Researcher: The target is an HPt domain-containing protein from Gemmatimonadota, possibly just one domain of it, and the binder is a nanobody.

Target sequence: MAPKLTSAQHAQLAFLGTLPAKFERIHRQIEEIASMRADDTQVRNLCRLLDESRNQAGTLNLGPLADTFGRMSMMARRGGGLQMKVRGLREGLASLRTNFEGAHRAASTPAAHPDGEEKPKPA

Starting nanobody: QVQLQESGGGLVQAGGSLRLSCTTSGFTSGMLGMSWFRQAPGEEREFVGAIYLGFGTTDYADSVKGRFTISRDNAKNTFYLQMNSLKTEDTAVYYCAAVVTRPGSNKRLRLYWGQGTQVTVSS

Backbone model:
């Protein structure tokens, strides 16, 4: 029996399809922070977006993406030096793009086991 | 509440064509992708093809590439599976499934399945 994509992999691919536009939005928000044009509300919105994305990636077992979203959320919340925050966020975004490519490649690789019945989502 | 209903199944001779529909209802927003699976008697459910709305791309199992095409209507509430050059091994119950992010919640992802429609290909 030839390997086939699972329903979990299709859910992963559906989510991954939203990330290129989300990365462009995150990029713009980081650059607003870097230019000192972001107010506290815009920073909180970035944190919320990163936290939501972390949770979604975690639900789909996309570990590296979830970890990077989480690290970036913590960086965005930190007080202190603007240059360090911006550098960390820019490096995080580059990591997100790398994580995305790896996740996309993995989700597109057929699994050895056929798809089973739908599993309940975690609470 | 999201509901999916397949239609368009039936009996067709080998070499013929059939078009299945998957009508969605109860969506407000947040659908990320839709896929078709099939299950023959005594077999495990197998992937047929998918459309990923964020990427705007489709993907197909090797066994149906070049013969099956997924599309969506302009109203965005119906997806189609066009099946050409049908073979007896295409005989199965065909299911649609959707990956949805619910608005106004913690943005959890859900996978929804339709009831299935029978396709029988006679020699």
């Amino acid at each position: 029996m030839a390997p086939k994509l699972t329903s979990a992999q299709h859910a992963q691919l559906a989510f991954l399809g939203t990330l290129p536009a989300k990365f462009e939005r995150i990029h713009r928000q980081i650059e607003e922070i870097a230019s000192m044009r972001a107010d506290d509300t815009q920073v909180r919105n970035l944190c919320r977006l990163l936290d939501e994305s972390r949770n979604q990636a975690g639900t789909l077992n996309l570990g590296p993406l979830a970890d990077t979203f989480g690290r970036m959320s913590m960086m965005a919340r930190r007080g202190g030096g603007l240059q360090m925050k911006v550098r960390g966020l820019r490096e995080g975004l580059a990591s997100l793009r790398t994580n995305f490519e790896g996740a996309h490649r993995a989700a597109s690789t057929p699994a050895a086991h056929p798809d089973g019945e739908e599993k309940p989502k975690p609470a | 509440q999201v509901q999916l209903q397949e239609s368009g199944g039936g009996l067709v001779q080998a070499g013929g064509s059939l078009r299945l529909s998957c009508t969605t209802s109860g969506f407000t927003s947040g659908m990320l992708g839709m896929s078709w699976f099939r299950q023959a008697p005594g077999e495990e459910r197998e992937f047929v093809g998918a459309i990923y709305l964020g990427f705007g791309t489709t993907d197909y199992a090797d066994s149906v590439k070049g013969r099956f095409t997924i599309s969506r209507d302009n109203a965005k509430n119906t997806f189609y599976l066009q099946m050409n050059s049908l073979k007896t091994e295409d005989t199965a119950v065909y299911y649609c499934a959707a990956v949805v992010t619910r608005p106004g919640s913690n943005k959890r992802l859900r996978l929804y399945w339709g009831q299935g429609t029978q396709v029988t290909v006679s020699s």

Where do they meet?

Modeller: Mainly on the target's helices, around His10 to Thr18, Glu52 to Leu60, Phe100 and His104, with loops near both termini joining in. Numbering runs sequentially along each chain, without an antibody scheme. These structures and binding effects, however plausible, are computed and have not been measured. Each variant is compared with its parent, the best design up to that point.

Researcher: What happens with G33V and K107Q together?

Modeller: The variant ranks far lower. In the parent, Gly33 of CDR1 grazes target Ala14, while Lys107 of CDR3 rests against target Glu52 and makes a backbone hydrogen bond to target Gln56. Valine may crowd the helix, and glutamine removes a positive charge beside an acidic residue. The variant has no reliable placement, and neither substitution can be singled out.

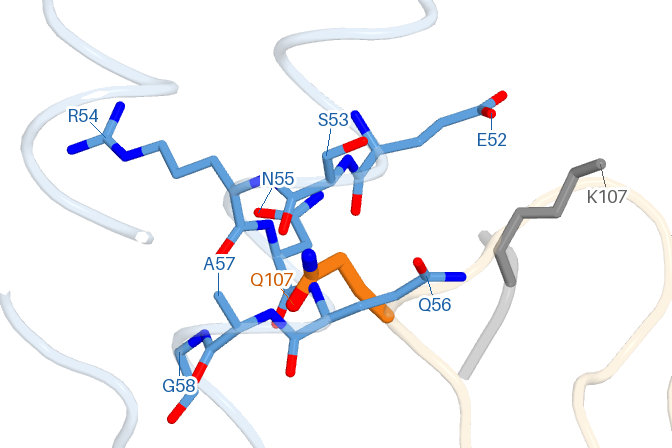
K107Q near target Glu52 and Gln56, with the old side chain gray, the new one orange and target residues blue. In every panel, a dashed line is a polar contact in that particular model; the description keeps to bonds found in a majority of the models.

Researcher: How about M34V with R102L?

Modeller: That is a predicted gain, and both carry forward into the new parent. Neither position 34 in CDR1 nor position 102 in CDR3 touches the target consistently, before or after. The contacts therefore do not explain the result, and the credit stays with the pair.

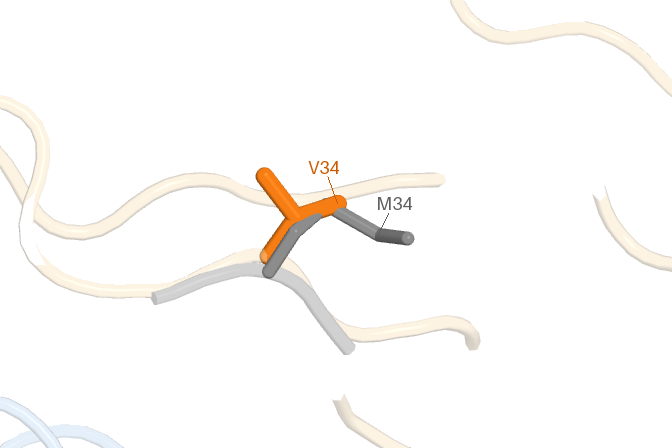
M34V, with no target residue near enough to show.

Researcher: And Y52V combined with K107Y?

Modeller: Predicted affinity is much lower. Tyr52 in CDR2 hydrogen-bonds to target His10 and lies against the target's His10, Leu13 and Ala14. Valine has neither the reach nor the hydroxyl to reproduce that. The binder also loses the charge of Lys107, so either change could explain why no convincing complex emerges.

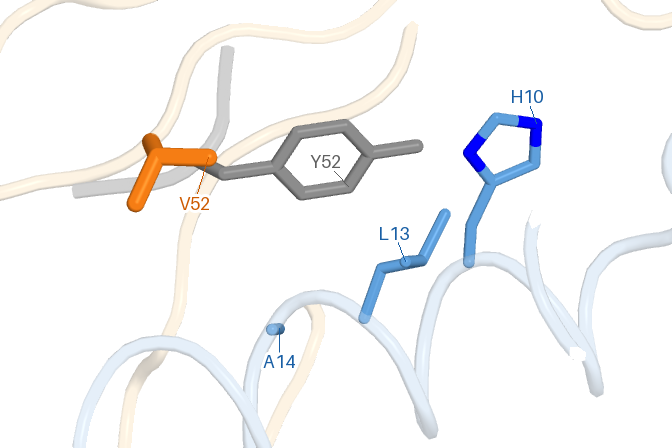
Y52V beside target His10, Leu13 and Ala14.

Researcher: What does F55G do?

Modeller: It is expected to hurt badly. The ring of Phe55 in CDR2 nestles among target Leu16, Gly17, Phe100 and His104, bridging helical segments far apart in sequence. Glycine takes away the whole side chain, presumably leaving that largely nonpolar patch uncovered, and the binder's position becomes uncertain.

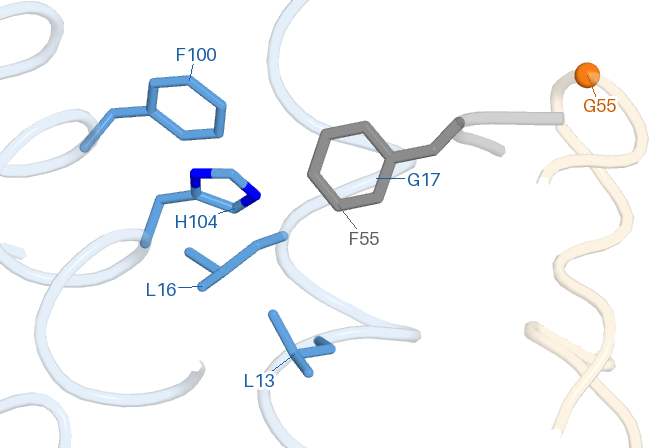
F55G with target Leu13, Leu16, Gly17, Phe100 and His104.

Researcher: Where does S105G rank?

Modeller: Far lower than the parent. Ser105 in CDR3 only brushes target Glu52, which hardly explains why the variant lacks a dependable binding mode. One possibility is that glycine loosens the loop that presents the binder's Lys107 and Leu109.

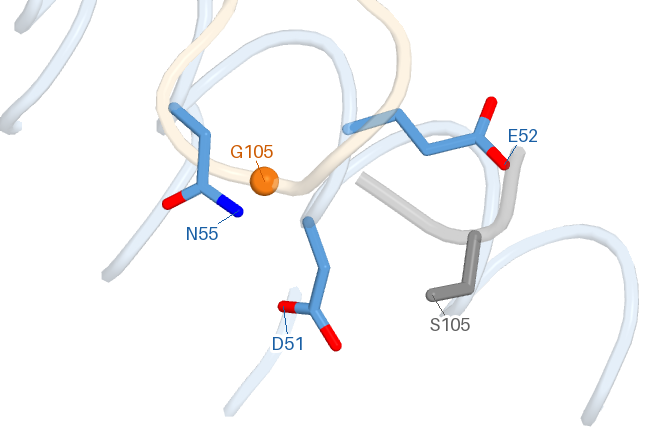
S105G near target Asp51, Glu52 and Asn55.

Researcher: What about K107Y by itself?

Modeller: A large predicted loss, even with the binder's Tyr52 intact. Lysine puts a flexible, positive side chain beside target Glu52, whereas tyrosine is bulky and neutral and yields no trustworthy arrangement. Lost charge is a reasonable inference, and it also fits the earlier pair containing glutamine here.

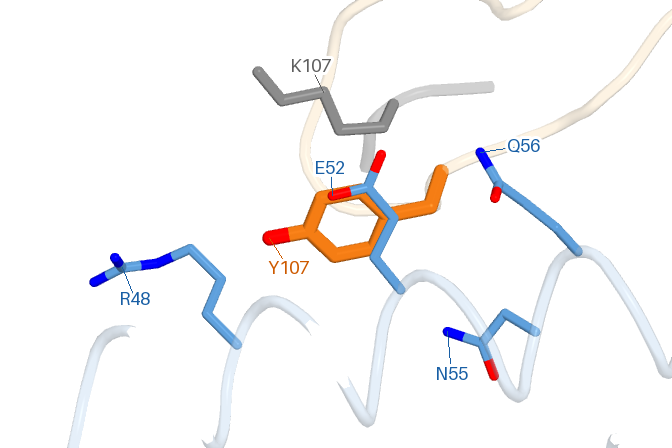
K107Y among target Arg48, Glu52, Asn55 and Gln56.

Researcher: How does G33D fare?

Modeller: It ranks much lower. The binder's Gly33 sits just within reach of target Ala14, and with aspartate the complex is unresolved. A carboxylate would be poorly accommodated beside that methyl group. Since the variant containing valine here also fell, limited room or a need for glycine's backbone freedom may be the common cause.

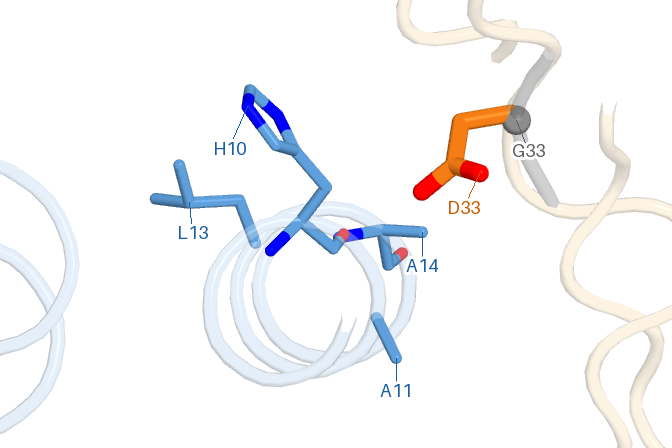
G33D facing target His10, Ala11, Leu13 and Ala14.

Researcher: What is the prediction for L109I?

Modeller: It is expected to help, and Ile109 joins the parent. Both isomers lie against target Phe15, Gln56 and Leu60, so this CDR3 position keeps its partners. Isoleucine branches closer to the backbone, which may suit the mostly hydrophobic surface or steady the loop. Elsewhere, the binder's Ser35 gains contact with target His10, suggesting a subtle change in seating.

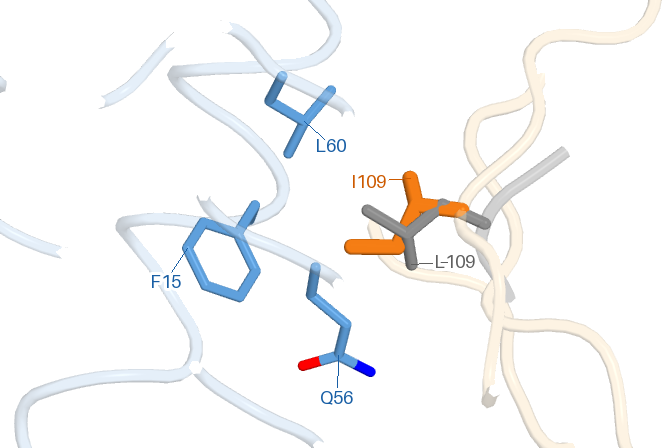
L109I against target Phe15, Gln56 and Leu60.

Researcher: And I109Y at the same position?

Modeller: Predicted affinity is far lower. Isoleucine's fit against target Phe15, Gln56 and Leu60 gives way to an ill-defined complex. Tyrosine's long, rigid ring and polar tip are probably too much for a spot that accommodates leucine or isoleucine.

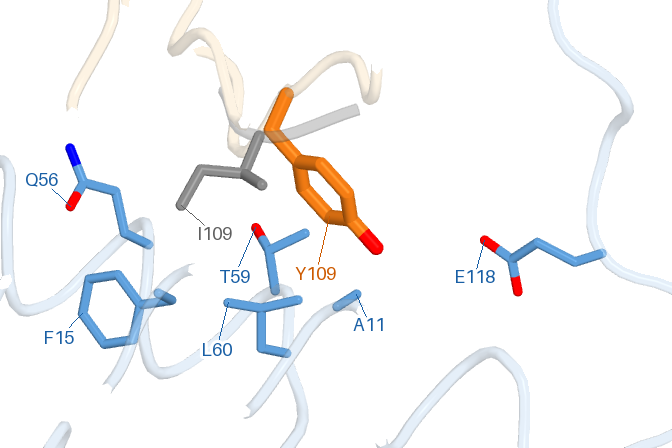
I109Y with target Phe15, Gln56, Thr59 and Leu60 among its neighbours.

Researcher: Suppose Y52V comes with D59L.

Modeller: That pair is a heavy predicted loss, with no clear docking arrangement. The parent's Tyr52 hydrogen-bonds to target His10 and covers target Leu13 and Ala14, while Asp59, also in CDR2, merely skims target Leu5. Removing tyrosine looks the likelier cause, though Y52V has not appeared alone.

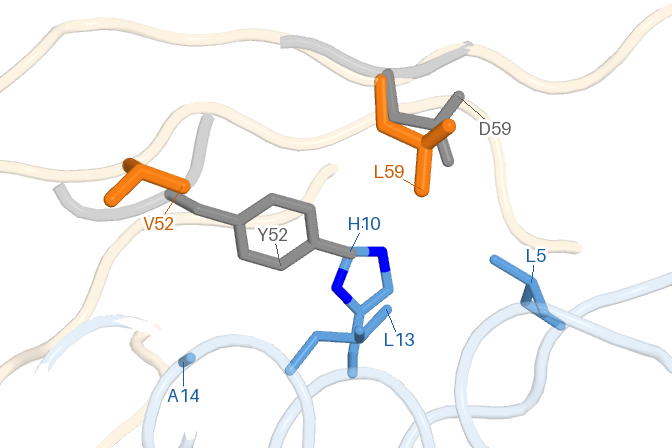
Y52V and D59L with target Leu5, His10, Leu13 and Ala14.

Researcher: What about F55G plus L111R?

Modeller: It ranks far lower, and the nanobody is modelled in a different orientation. In the parent, Phe55 occupies the patch around target Leu16 and Phe100, and Leu111 in CDR3 leans on target Ser7. In the variant, Gly55 grazes target Gln83, while Arg111 lies against target Arg37 and hydrogen-bonds to its backbone. These contacts apparently cannot replace the original ones, and F55G alone was already very costly.

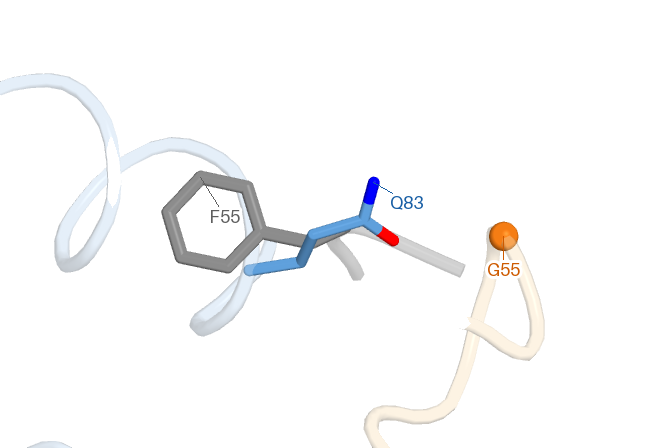
F55G with target Gln83.

Researcher: How do Y52H and L111I do together?

Modeller: They are expected to hurt severely. Histidine keeps a ring, but it is smaller and more polar than tyrosine and may not span target His10, Leu13 and Ala14. Isoleucine reshapes the side chain that meets target Ser7. No credible placement results, and the two effects cannot be separated.

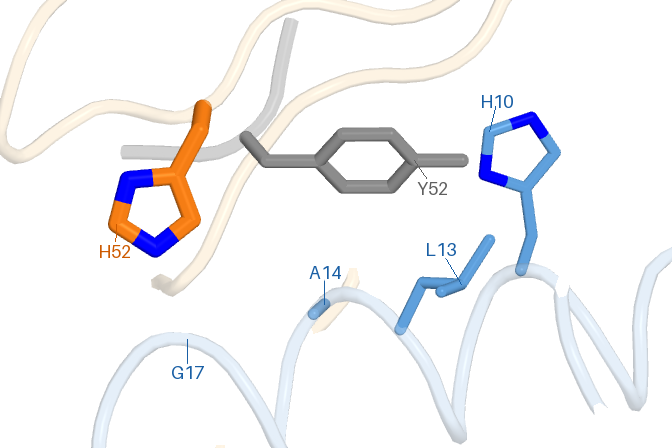
Y52H beside target His10, Leu13, Ala14 and Gly17.

Researcher: What follows from T101K?

Modeller: A large predicted loss. Thr101 in CDR3 makes only glancing contact with target Gln56, and the lysine variant cannot be positioned reliably. Although target Glu52 is nearby, an opposite charge does not guarantee a useful salt bridge. Compact threonine may support the loop's shape where lysine crowds it.

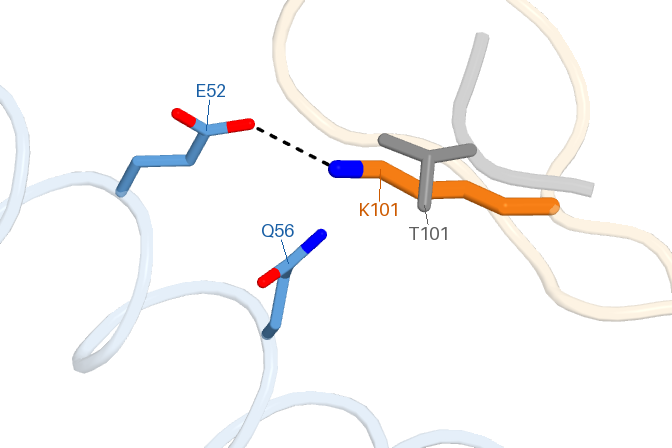
T101K near target Glu52 and Gln56.

Researcher: How does F55S compare with the parent?

Modeller: Its predicted affinity is much lower, and its binding geometry is unclear. Small, polar serine is unlikely to cover target Leu16, Gly17, Phe100 and His104 as phenylalanine does. Together with the glycine result, this suggests a need for hydrophobic bulk.

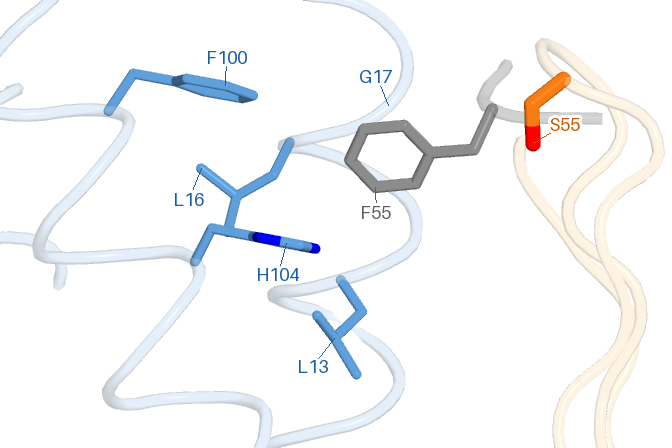
F55S among target Leu13, Leu16, Gly17, Phe100 and His104.

Researcher: And M31I?

Modeller: This variant ranks higher and becomes the parent. Neither methionine nor isoleucine at this CDR1 position keeps a lasting contact with the target. New contacts appear in the binder's framework: Arg45 forms a salt bridge with target Asp115 and a hydrogen bond to the backbone of target Glu118, and Tyr95 meets target Pro120. They may account for the gain, though how the substitution encourages them is unclear.

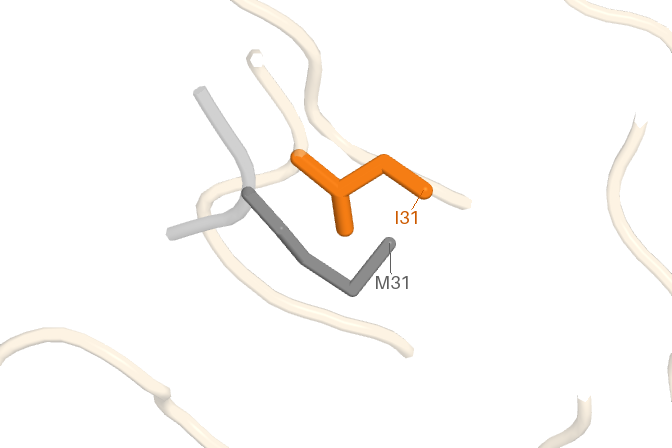
M31I, with no target residue in drawing range.

Researcher: What is the effect of A50Y?

Modeller: It is expected to hurt greatly. Ala50 in CDR2 lightly touches target His10, and with tyrosine no well-defined complex is predicted. The binder's Tyr52 already lies against that histidine, so there may be no room for another ring.

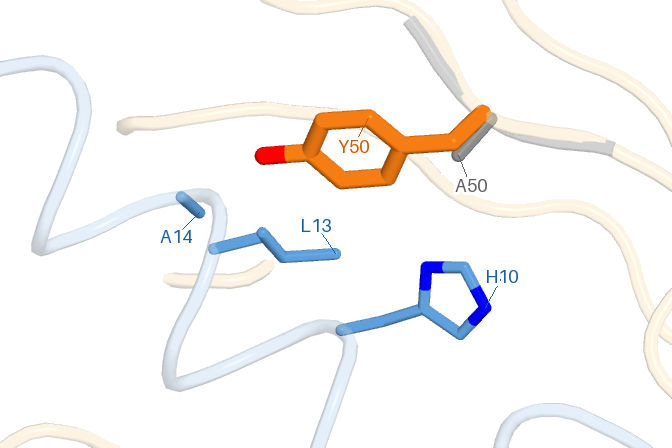
A50Y next to target His10, Leu13 and Ala14.

Researcher: How does L111S come out?

Modeller: It ranks far lower, with no dependable placement. In this parent, Leu111 only skirts target Ser7 and Glu118, so direct contacts explain little. Leucine may help hold CDR3 against the nanobody's own surface, a job that serine would do poorly.

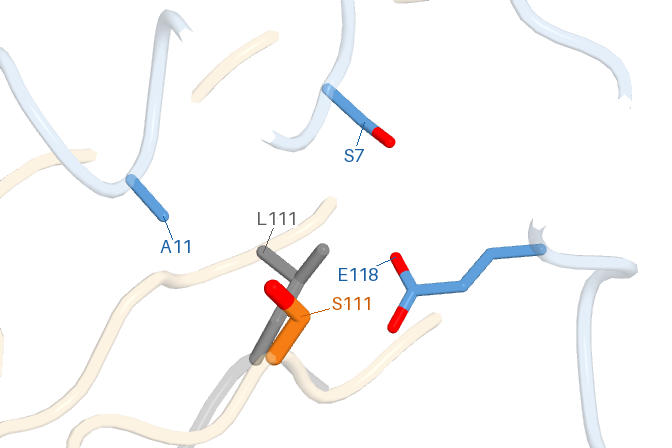
L111S near target Ser7, Ala11 and Glu118.

Researcher: Which design is best overall?

Modeller: The one carrying M31I, M34V, R102L and L109I. It ranks far higher than the start, and its interface is predicted with confidence.

Its sequence: QVQLQESGGGLVQAGGSLRLSCTTSGFTSGILGVSWFRQAPGEEREFVGAIYLGFGTTDYADSVKGRFTISRDNAKNTFYLQMNSLKTEDTAVYYCAAVVTLPGSNKRIRLYWGQGTQVTVSS

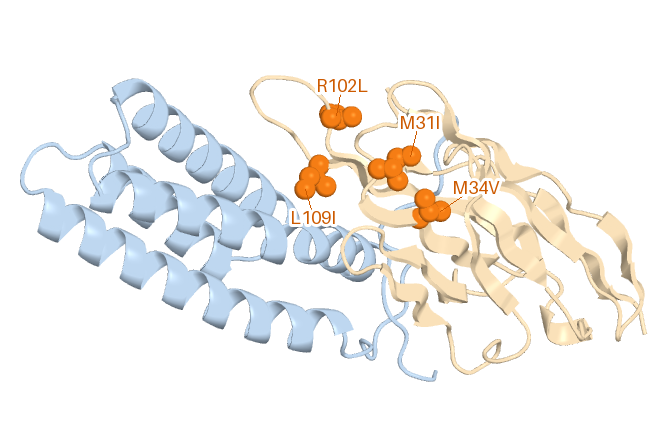
The whole final complex, with the target pale blue, the binder pale orange and side chains that differ from the start as orange spheres.

Researcher: So what does this target want from a binder?

Modeller: The predictions favor aromatic side chains in CDR2. Phe55 covers target Leu13, Leu16, Gly17, Phe100 and His104, and Tyr52 lies along target His10, Leu13 and Ala14. The case for Tyr52 rests on paired substitutions, and its hydrogen bond is absent from the final model, so the ring may matter more than the hydroxyl. In CDR3, they favor positive Lys107 beside target Glu52 and a branched aliphatic residue at 109, preferably isoleucine, against target Phe15 and Gln56.

The binder's Leu32 and Val99 add nonpolar contact around target Ala14. Its framework reaches the target's N-terminal stretch through Phe37, Glu46, Phe47 and Trp113, and the C-terminal loop through Glu44, Arg45, Tyr95 and Trp113, although no variant tests these positions. Away from the interface, the predictions favor the binder's Ile31 and the pairing of Val34 with Leu102.

They disfavor shrinking the binder's Phe55, putting tyrosine at 50, 107 or 109, and introducing aspartate at 33 or lysine at 101. They also favor keeping its Ser105 and Leu111, since even a residue that scarcely meets the target can be costly to replace.